# Building a Better Minibinder for an NlpC/P60 Domain-Containing Protein from Morganella

Target, NlpC/P60 domain-containing protein: MTLKNSRVCAVSEDDFIASVIGKPWVNRAADMAQMDCWGLIVLYQRHVCGRNIHIPSGYGAGAEFAGCFDEIMPYWTEVSLPSDGVMVAGYYGDHPVHVGIVVGDKVLHSRGENGCVTLDRLITLKRLYTRIEYYEYSGN

Starting minibinder: DLKAFEKAFDGLDKKDQKKVVKNMKKIKKKGDKIIKNAPKKERDEFYFKMSQMNMKMLDVLEKYDDKQ

The two are predicted to dock like this:
């Protein structure tokens, strides 16, 4: 018998945001006290959407970002509009470098080294990248 | 030093601030030419680290957009 003790506790988006704002960025972390940009996506999907998404196999061991991103892409479907809950990915050319969650006209994201979780305007965040793409979780 | 950069940026007039924001994209394209022959894994890591550095400018860019 496999012991199953994973918690799937759906909370409101507003409550989730309140819980994570200001939490420190920690590379390859995915817990409510600290997380990196992908870890925040995992937490959002778990706590707001009520689903446990595919985790890249090397994530906890510090595998490089783009390799992890390539591994997750079969589980995500590109969409054309930044509706609430959509994952936004920032690219330098063909190189994915950052992810966040669309919330209205803003993005909830764990910024990066020496930063924390913030809400920043999508129009402002776009200035950091040569292009952006939007994705919805589709599973498999 | 981020604080030194923010002070210098805030001292620029609006025209020069706009030019700095626009030139961030050009710098990324120059990176493409410099490392194009490196293996994909090395190029990916280079851009990830560049993104980490550029994220430090986000507060400056928010101030710029607040002036809209």
């Amino acid at each position: 018998m496999t012991l199953k003790n994973s918690r799937v506790c759906a909370v409101s988006e507003d409550d989730f945001i309140a819980s994570v704002i200001g939490k420190p960025w920690v590379n390859r972390a995915a817990d409510m006290a600290q997380m990196d940009c992908w870890g925040l996506i995992v937490l959002y999907q778990r706590h707001v959407c009520g689903r446990n998404i595919h985790i890249p196999s090397g994530y906890g061991a510090g595998a490089e970002f783009a390799g992890c991103f390539d591994e997750i892409m079969p589980y995500w479907t590109e969409v054309s509009l930044p509706s609430d809950g959509v994952m936004v990915a920032g690219y330098y050319g063909d190189h994915p470098v950052h992810v966040g969650i669309v919330v209205g006209d803003k993005v909830l994201h764990s910024r990066g080294e020496n930063g924390c979780v913030t809400l920043d305007r999508l129009i402002t965040l776009k200035r950091l990248y040569t292009r952006i793409e939007y994705y919805e979780y589709s599973g498999n | 030093d981020l604080k030194a950069f923010e002070k210098a940026f805030d001292g620029l007039d609006k025209k020069d601030q706009k030019k700095v924001v626009k030139n961030m994209k050009k710098i990324k394209k120059k990176g493409d030419k410099i490392i194009k022959n490196a293996p994909k894994k090395e190029r990916d890591e280079f851009y990830f680290k560049m993104s980490q550095m550029n994220m430090k400018m986000l507060d400056v860019l928010e101030k710029y957009d607040d002036k809209q």

Take every structure and every binding outcome below as a computed prediction, not a measurement.

## Trial 1: M24→F, K28→V, S51→N, E62→Q

I only have budget for variants that improve binding. Does the starting design with M24→F, K28→V, S51→N and E62→Q qualify?

Result: It is predicted to qualify; binding goes up, and this variant becomes the incumbent. On helix 2, F24 packs against the target's L128, which M24 hardly reached. V28 keeps contact with target Y92 and L128 but gives up K28's hydrogen bond to the L128 backbone. On helix 3, N51 gains a hydrogen bond to target Y129, and Q62 hydrogen-bonds to target D120, where E62 placed a like charge. Relieving that repulsion may help, but four substitutions share the credit.

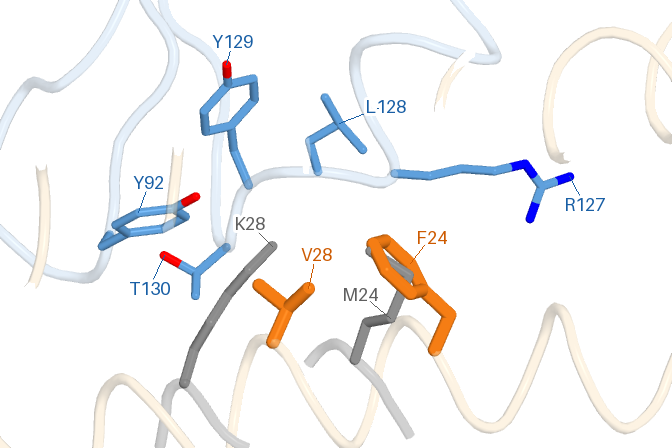
Close-up of M24→F and K28→V, old side chains gray and new ones orange, with target residues Y92, R127, L128, Y129 and T130 in blue. In every panel, a dashed line is a polar contact in that particular model; the text follows the consensus of the predictions, so the two can differ.

## Trial 2: V21→Y, L58→T

Can you tell me, please, whether predicted binding gets worse or better when the incumbent takes V21→Y and L58→T?

Result: Much worse, most likely; the incumbent stays. V21, on helix 2, had packed on target R127. L58, on helix 3, had packed on target R111, D120, T124, L125 and L128. Neither replacement settles into a reliable modelled position. Threonine is smaller and more polar than leucine, so it probably fills this site poorly, though the pair cannot be separated.

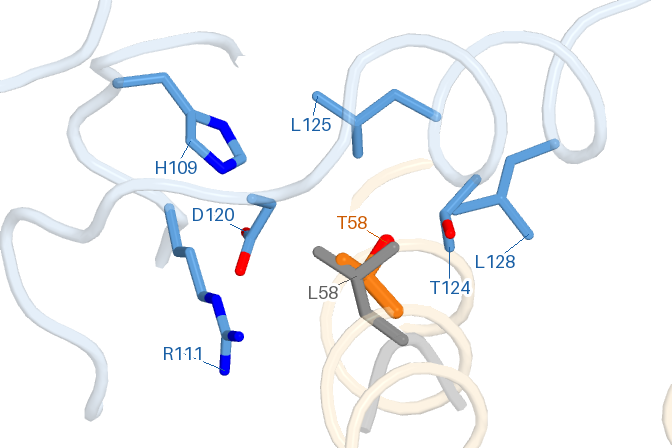
Close-up of L58→T with target residues H109, R111, D120, T124, L125 and L128.

## Trial 3: K25→Q, L58→Y

How would binding to the target shift if the incumbent took on K25→Q and L58→Y?

Result: It would probably strengthen, and the pair is carried forward. On helix 2, K25 had hydrogen-bonded to the backbone of target Y129; Q25 instead hydrogen-bonds to and packs on target R127. Y58 keeps all of L58's contacts, adds packing on target H109, and hydrogen-bonds to the backbone of target R121 and L125. An uncharged side chain may sit more easily than lysine beside R127, but the contacts do not show which substitution matters more.

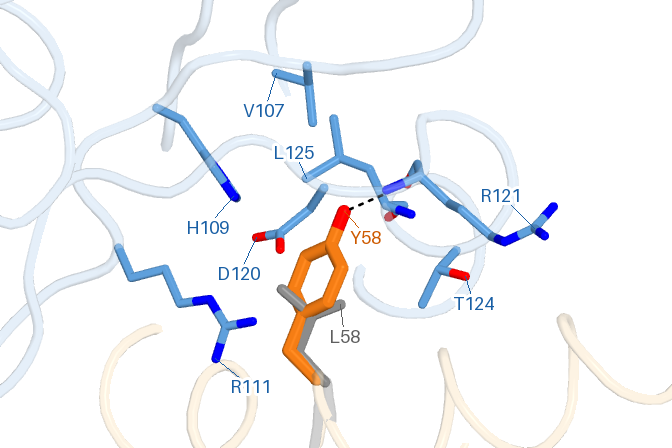
Close-up of L58→Y with target residues V107, H109, R111, D120, R121, T124 and L125.

## Trial 4: V28→P, M55→L, Q62→E, D66→E

Is the set V28→P, M55→L, Q62→E and D66→E likely to make the incumbent stickier toward the target?

Result: No, it is predicted to be less sticky, so the incumbent stays. P28 holds on to target Y92 but loses L128 and Y129. L55 keeps the contacts M55 had with target H98, R111 and L128. E62 gains a salt bridge with target R121, yet its negative charge again sits near target D120. E66 packs on R121 without D66's salt bridge. Proline tends to disturb helices, which may contribute, but the loss belongs to the whole set.

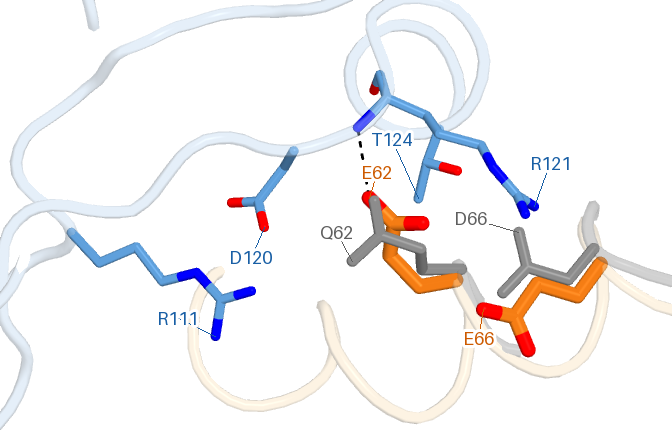
Close-up of Q62→E and D66→E with target residues R111, D120, R121 and T124.

## Trial 5: M55→K, D66→E

Identify the impact of M55→K and D66→E on the incumbent's predicted binding strength.

Result: Predicted binding strength decreases sharply, and neither substitution is kept. M55, on helix 3, had packed on target H98, R111 and L128; K55 has no steady contact with the target. E66 only grazes target R121, where D66 formed a salt bridge. A likely factor is that lysine brings positive charge close to R111, though D66→E may share the blame.

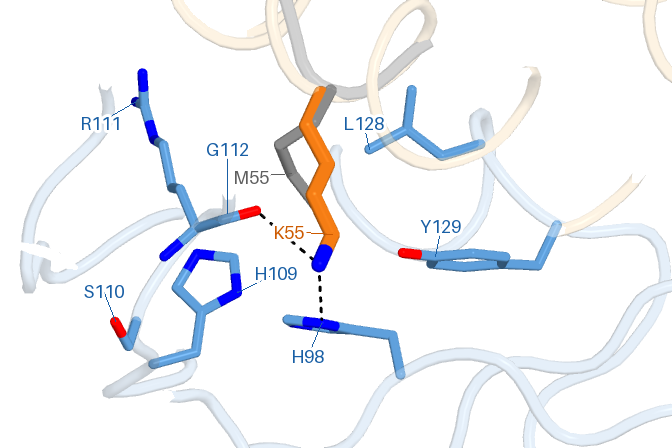
Close-up of M55→K with target residues H98, H109, S110, R111, G112, L128 and Y129.

## Trial 6: D59→A

I only have budget for variants that improve binding. Does D59→A on the incumbent qualify?

Result: It is not expected to; binding drops sharply and the incumbent stays. D59, on helix 3, forms a salt bridge with target R111. A59 makes no steady contact, and V28 also loses its packing on target L128. With only one substitution in play, the loss traces to this position, most simply because alanine has no charge to pair with R111.

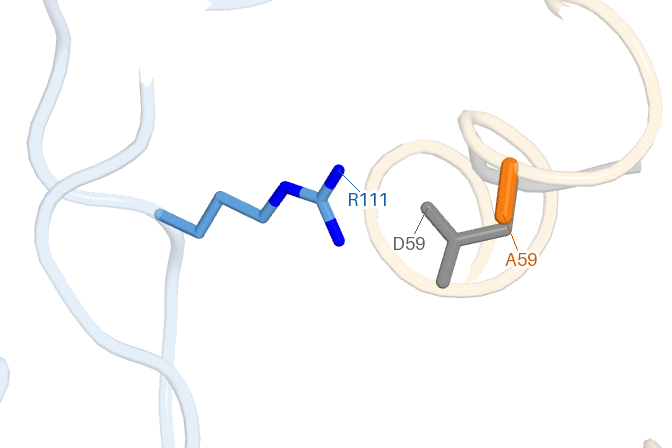
Close-up of D59→A with target residue R111.

## Trial 7: Y58→F

Can you tell me, please, whether predicted binding gets worse or better when the incumbent takes Y58→F?

Result: Most likely neither, so the incumbent stays. F58 keeps the packing on target H109, R111, D120, T124, L125 and L128, but loses the hydrogen bonds to the backbone of R121 and L125. The inference is that nonpolar contact matters more here than the tyrosine's hydroxyl.

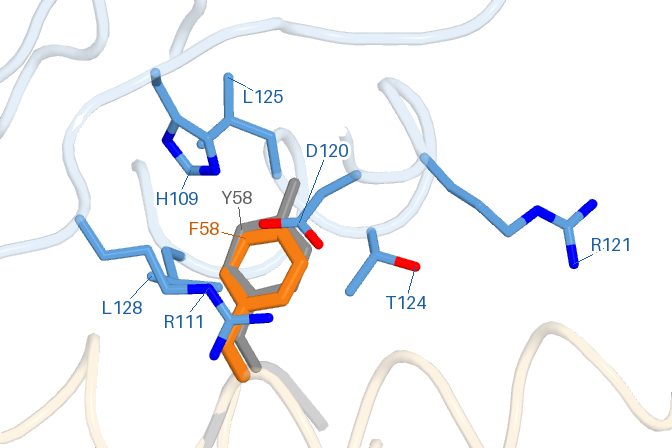
Close-up of Y58→F with target residues H109, R111, D120, R121, T124, L125 and L128.

## Trial 8: F48→K, Y58→L

How would binding to the target shift if the incumbent took on F48→K and Y58→L?

Result: It would probably strengthen, and both substitutions are carried forward. On helix 3, F48 had packed on target W25 and N27, while K48 has no steady target contact. L58 gives up H109 and both backbone hydrogen bonds, but still packs on target R111, D120, T124, L125 and L128. The contacts do not explain the gain, and the pair leaves its source open.

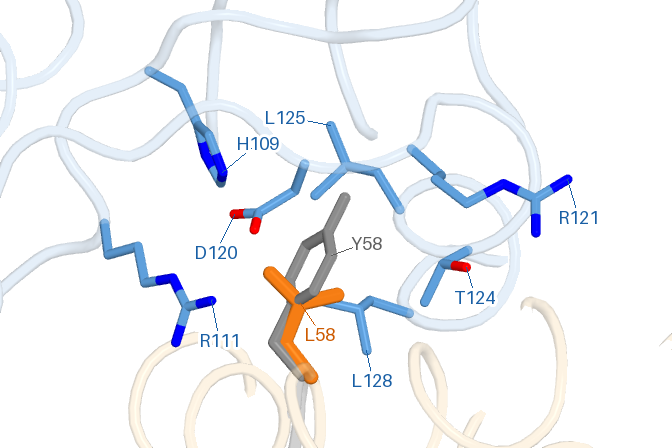
Close-up of Y58→L with target residues H109, R111, D120, R121, T124, L125 and L128.

## Trial 9: N51→Y, D66→S

Is the pair N51→Y and D66→S likely to make the incumbent stickier toward the target?

Result: No, it is predicted to be less sticky; the incumbent stays. N51 had packed on target Y92, V97 and Y129, with a hydrogen bond to Y129. The bulkier Y51 turns to target G112 and E113, hydrogen-bonding to their backbones. S66 hardly meets target R121. Losing D66's charge, and with it the salt bridge, probably hurts, but Y51 may matter as much.

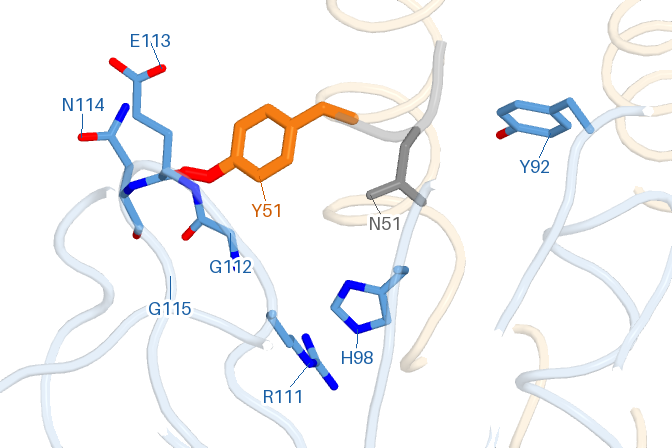
Close-up of N51→Y with target residues Y92, H98, R111, G112, E113, N114 and G115.

## Trial 10: F46→A

Identify the impact of F46→A on the incumbent's predicted binding strength.

Result: Predicted binding strength increases, and A46 is carried forward. Neither F46 nor A46, on helix 3, has a steady contact with the target. The only listed change is elsewhere: D32 now packs on target T130. The substitution stands alone, so the gain belongs to it, but the contacts do not say why.

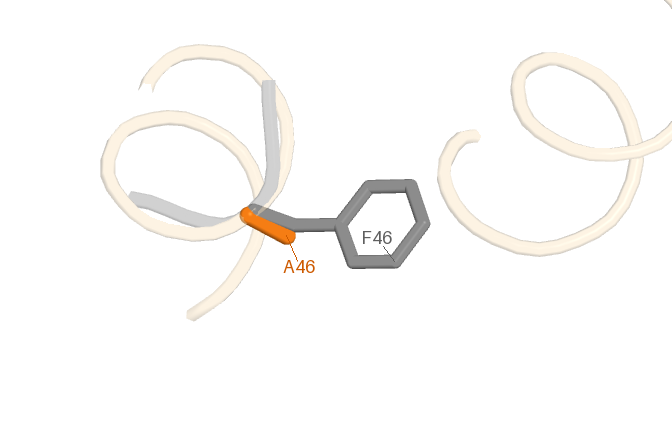
Close-up of F46→A, with no target residue near enough to be drawn.

## Trial 11: V21→Y, Q25→D, D44→Q, Q62→E

I only have budget for variants that improve binding. Does the incumbent with V21→Y, Q25→D, D44→Q and Q62→E qualify?

Result: It is not expected to; binding falls sharply and the incumbent stays. Y21 still packs on target R127, and D25 forms a salt bridge with it. Q44 loses D44's hydrogen bond to target H95. E62 returns a like charge to target D120, and D65 loses its salt bridge with R127. The repulsion at D120 is a plausible contributor, but four substitutions changed together.

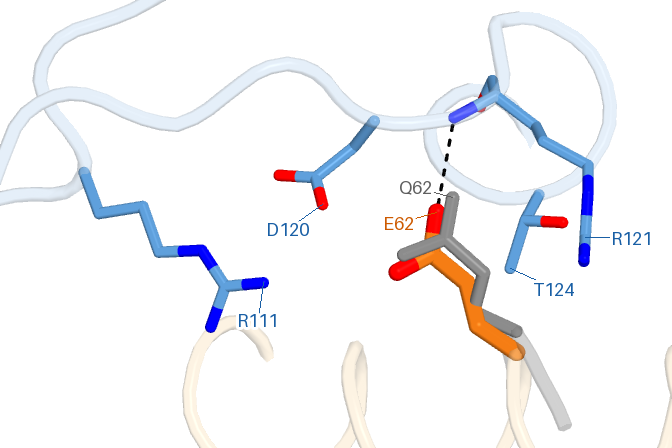
Close-up of Q62→E with target residues R111, D120, R121 and T124.

## Trial 12: D32→E, N54→P

Can you tell me, please, whether predicted binding gets worse or better when the incumbent takes D32→E and N54→P?

Result: Much worse, most likely; the incumbent stays. On helix 2, E32 still packs on target Y92 and T130 but loses D32's hydrogen bond to the G93 backbone. On helix 3, P54 loses N54's hydrogen bond to target Y92 and packs on L128 instead. Proline suits the middle of a helix badly, a likely reason, though E32 is not cleared.

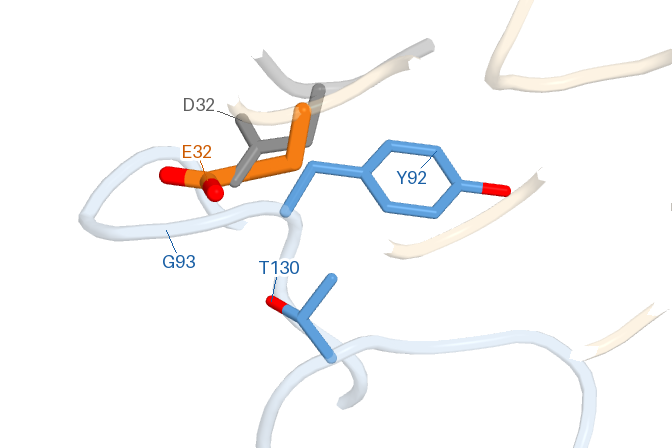
Close-up of D32→E with target residues Y92, G93 and T130.

## Trial 13: F24→W, Q62→D

How would binding to the target shift if the incumbent took on F24→W and Q62→D?

Result: It would likely weaken a great deal, so the incumbent stays. W24 has no steady contact, whereas F24 packed on target L128. D62 forms a salt bridge with target R121 but loses Q62's hydrogen bond to D120. Q25 also lets go of target R127. Tryptophan may be too large for its site; the pair does not settle it.

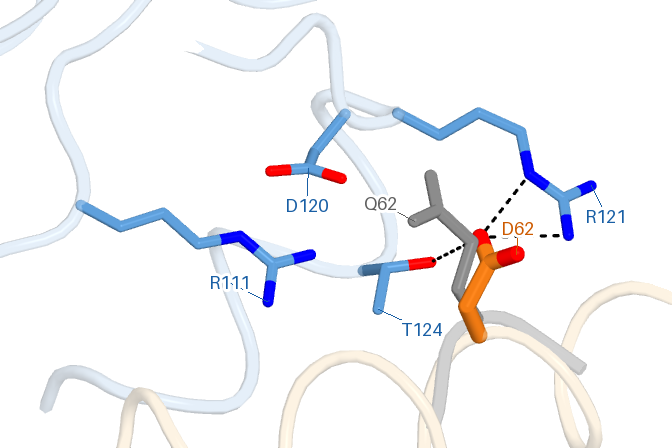
Close-up of Q62→D with target residues R111, D120, R121 and T124.

## Trial 14: Q52→H, Y64→F

Is the pair Q52→H and Y64→F likely to make the incumbent stickier toward the target?

Result: No, stickiness is predicted to stay about the same, and the incumbent stays. H52 packs on target E113, replacing Q52's hydrogen bond to it. At position 64, both tyrosine and phenylalanine only brush target R127. These contacts are probably peripheral, though opposing effects could cancel.

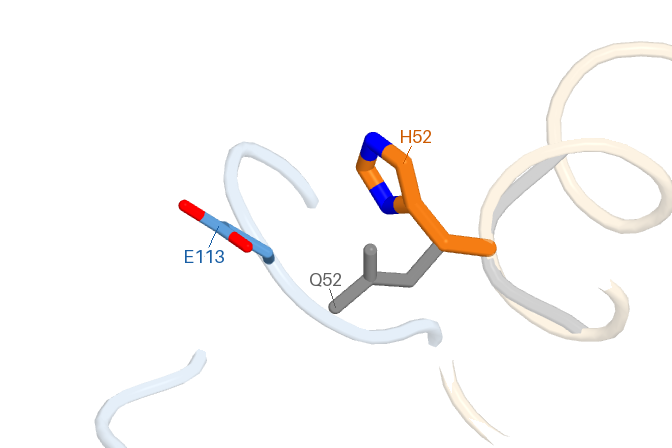
Close-up of Q52→H with target residue E113.

## Trial 15: D32→S

Identify the impact of D32→S on the incumbent's predicted binding strength.

Result: Predicted binding strength is about unchanged, so the incumbent stays. S32 keeps the hydrogen bond to the backbone of target G93 and the packing on Y92, losing only T130. A small polar side chain seems enough here, with no clear need for the charge.

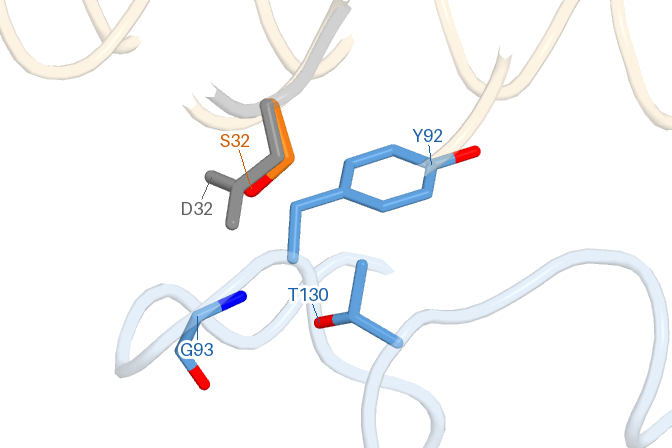
Close-up of D32→S with target residues Y92, G93 and T130.

## Trial 16: Q25→F, D65→H

I only have budget for variants that improve binding. Does the incumbent with Q25→F and D65→H qualify?

Result: It is not expected to; binding drops sharply and the incumbent stays. F25 packs on target R127 without Q25's hydrogen bond. On helix 3, H65 keeps only packing on target T124, losing D65's salt bridge with R127 and its hydrogen bonds to R121 and T124. Losing a negative charge beside arginine probably costs binding, but F25 may contribute.

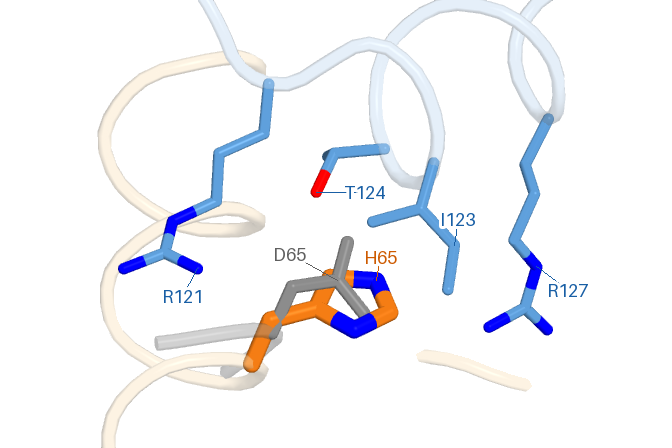
Close-up of D65→H with target residues R121, I123, T124 and R127.

## Trial 17: L58→F

Can you tell me, please, whether predicted binding gets worse or better when the incumbent takes L58→F?

Result: Most likely neither; the incumbent stays. F58 keeps L58's packing on target R111, D120, T124, L125 and L128 and adds H109, while M55 loses H109. Both side chains are large and nonpolar, which probably explains the tie.

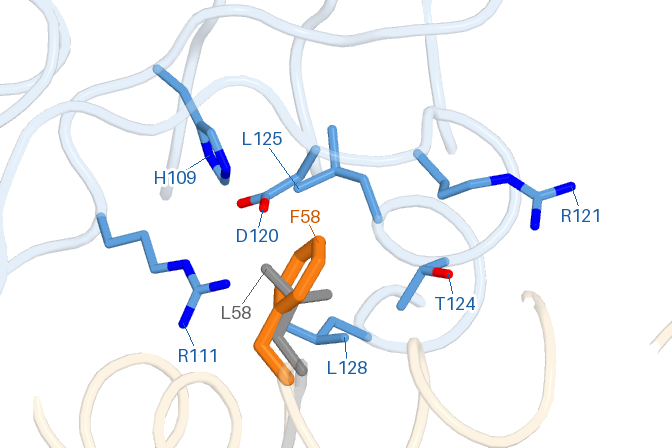
Close-up of L58→F with target residues H109, R111, D120, R121, T124, L125 and L128.

## Trial 18: F24→Y, D32→H, D59→F, L61→Q

How would binding to the target shift if the incumbent took on F24→Y, D32→H, D59→F and L61→Q?

Result: It would likely weaken a great deal, and the incumbent stays. Y24 loses target L128, H32 loses the hydrogen bond to the G93 backbone, and F59 loses the salt bridge with target R111. Q61 still packs on R127. The missing charge at 59 is a likely cause, but not the only candidate.

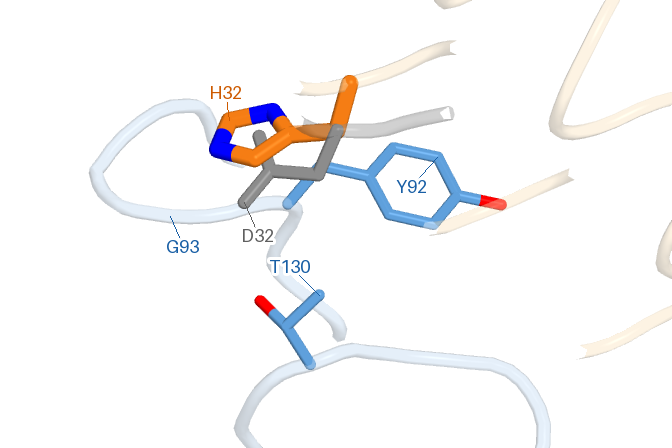
Close-up of D32→H with target residues Y92, G93 and T130.

## The overall best

The incumbent from Trial 10 finishes as the overall best, predicted to bind far better than the start. It carries F24, Q25, V28, A46, K48, N51 and Q62; position 58 is leucine again.

Final minibinder: DLKAFEKAFDGLDKKDQKKVVKNFQKIVKKGDKIIKNAPKKERDEAYKKMNQMNMKMLDVLQKYDDKQ

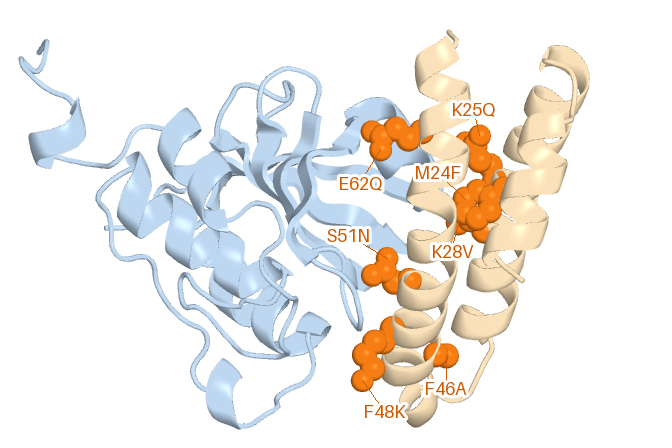
The whole final complex, target pale blue and binder pale orange, with side chains that differ from the start as orange spheres.

## What this target wants from a binder

The predictions favor a negative side chain facing each target arginine. The clearest case is D59 with R111, since removing it alone is costly. D65 with R127 and D66 with R121 fit the same pattern, but were only changed alongside other positions.

They also favor a large nonpolar residue at 58, against target T124, L125 and L128: leucine and phenylalanine perform alike, while threonine appears only in a much weaker pair. M55 and F24 seem to serve the same nonpolar surface, with lysine at 55 and tryptophan or tyrosine at 24 best avoided, though none was tested alone.

At 62, near both D120 and R121, neutral glutamine looks safer than an acid. Asparagine at 51 and glutamine at 25 belong to improved sets, and every replacement tried for them came in a weaker one. Position 32 tolerates serine, which keeps the hydrogen bond to G93's backbone. Proline within either helix is best avoided. Finally, A46 is a reminder that a residue without target contacts can still change the prediction.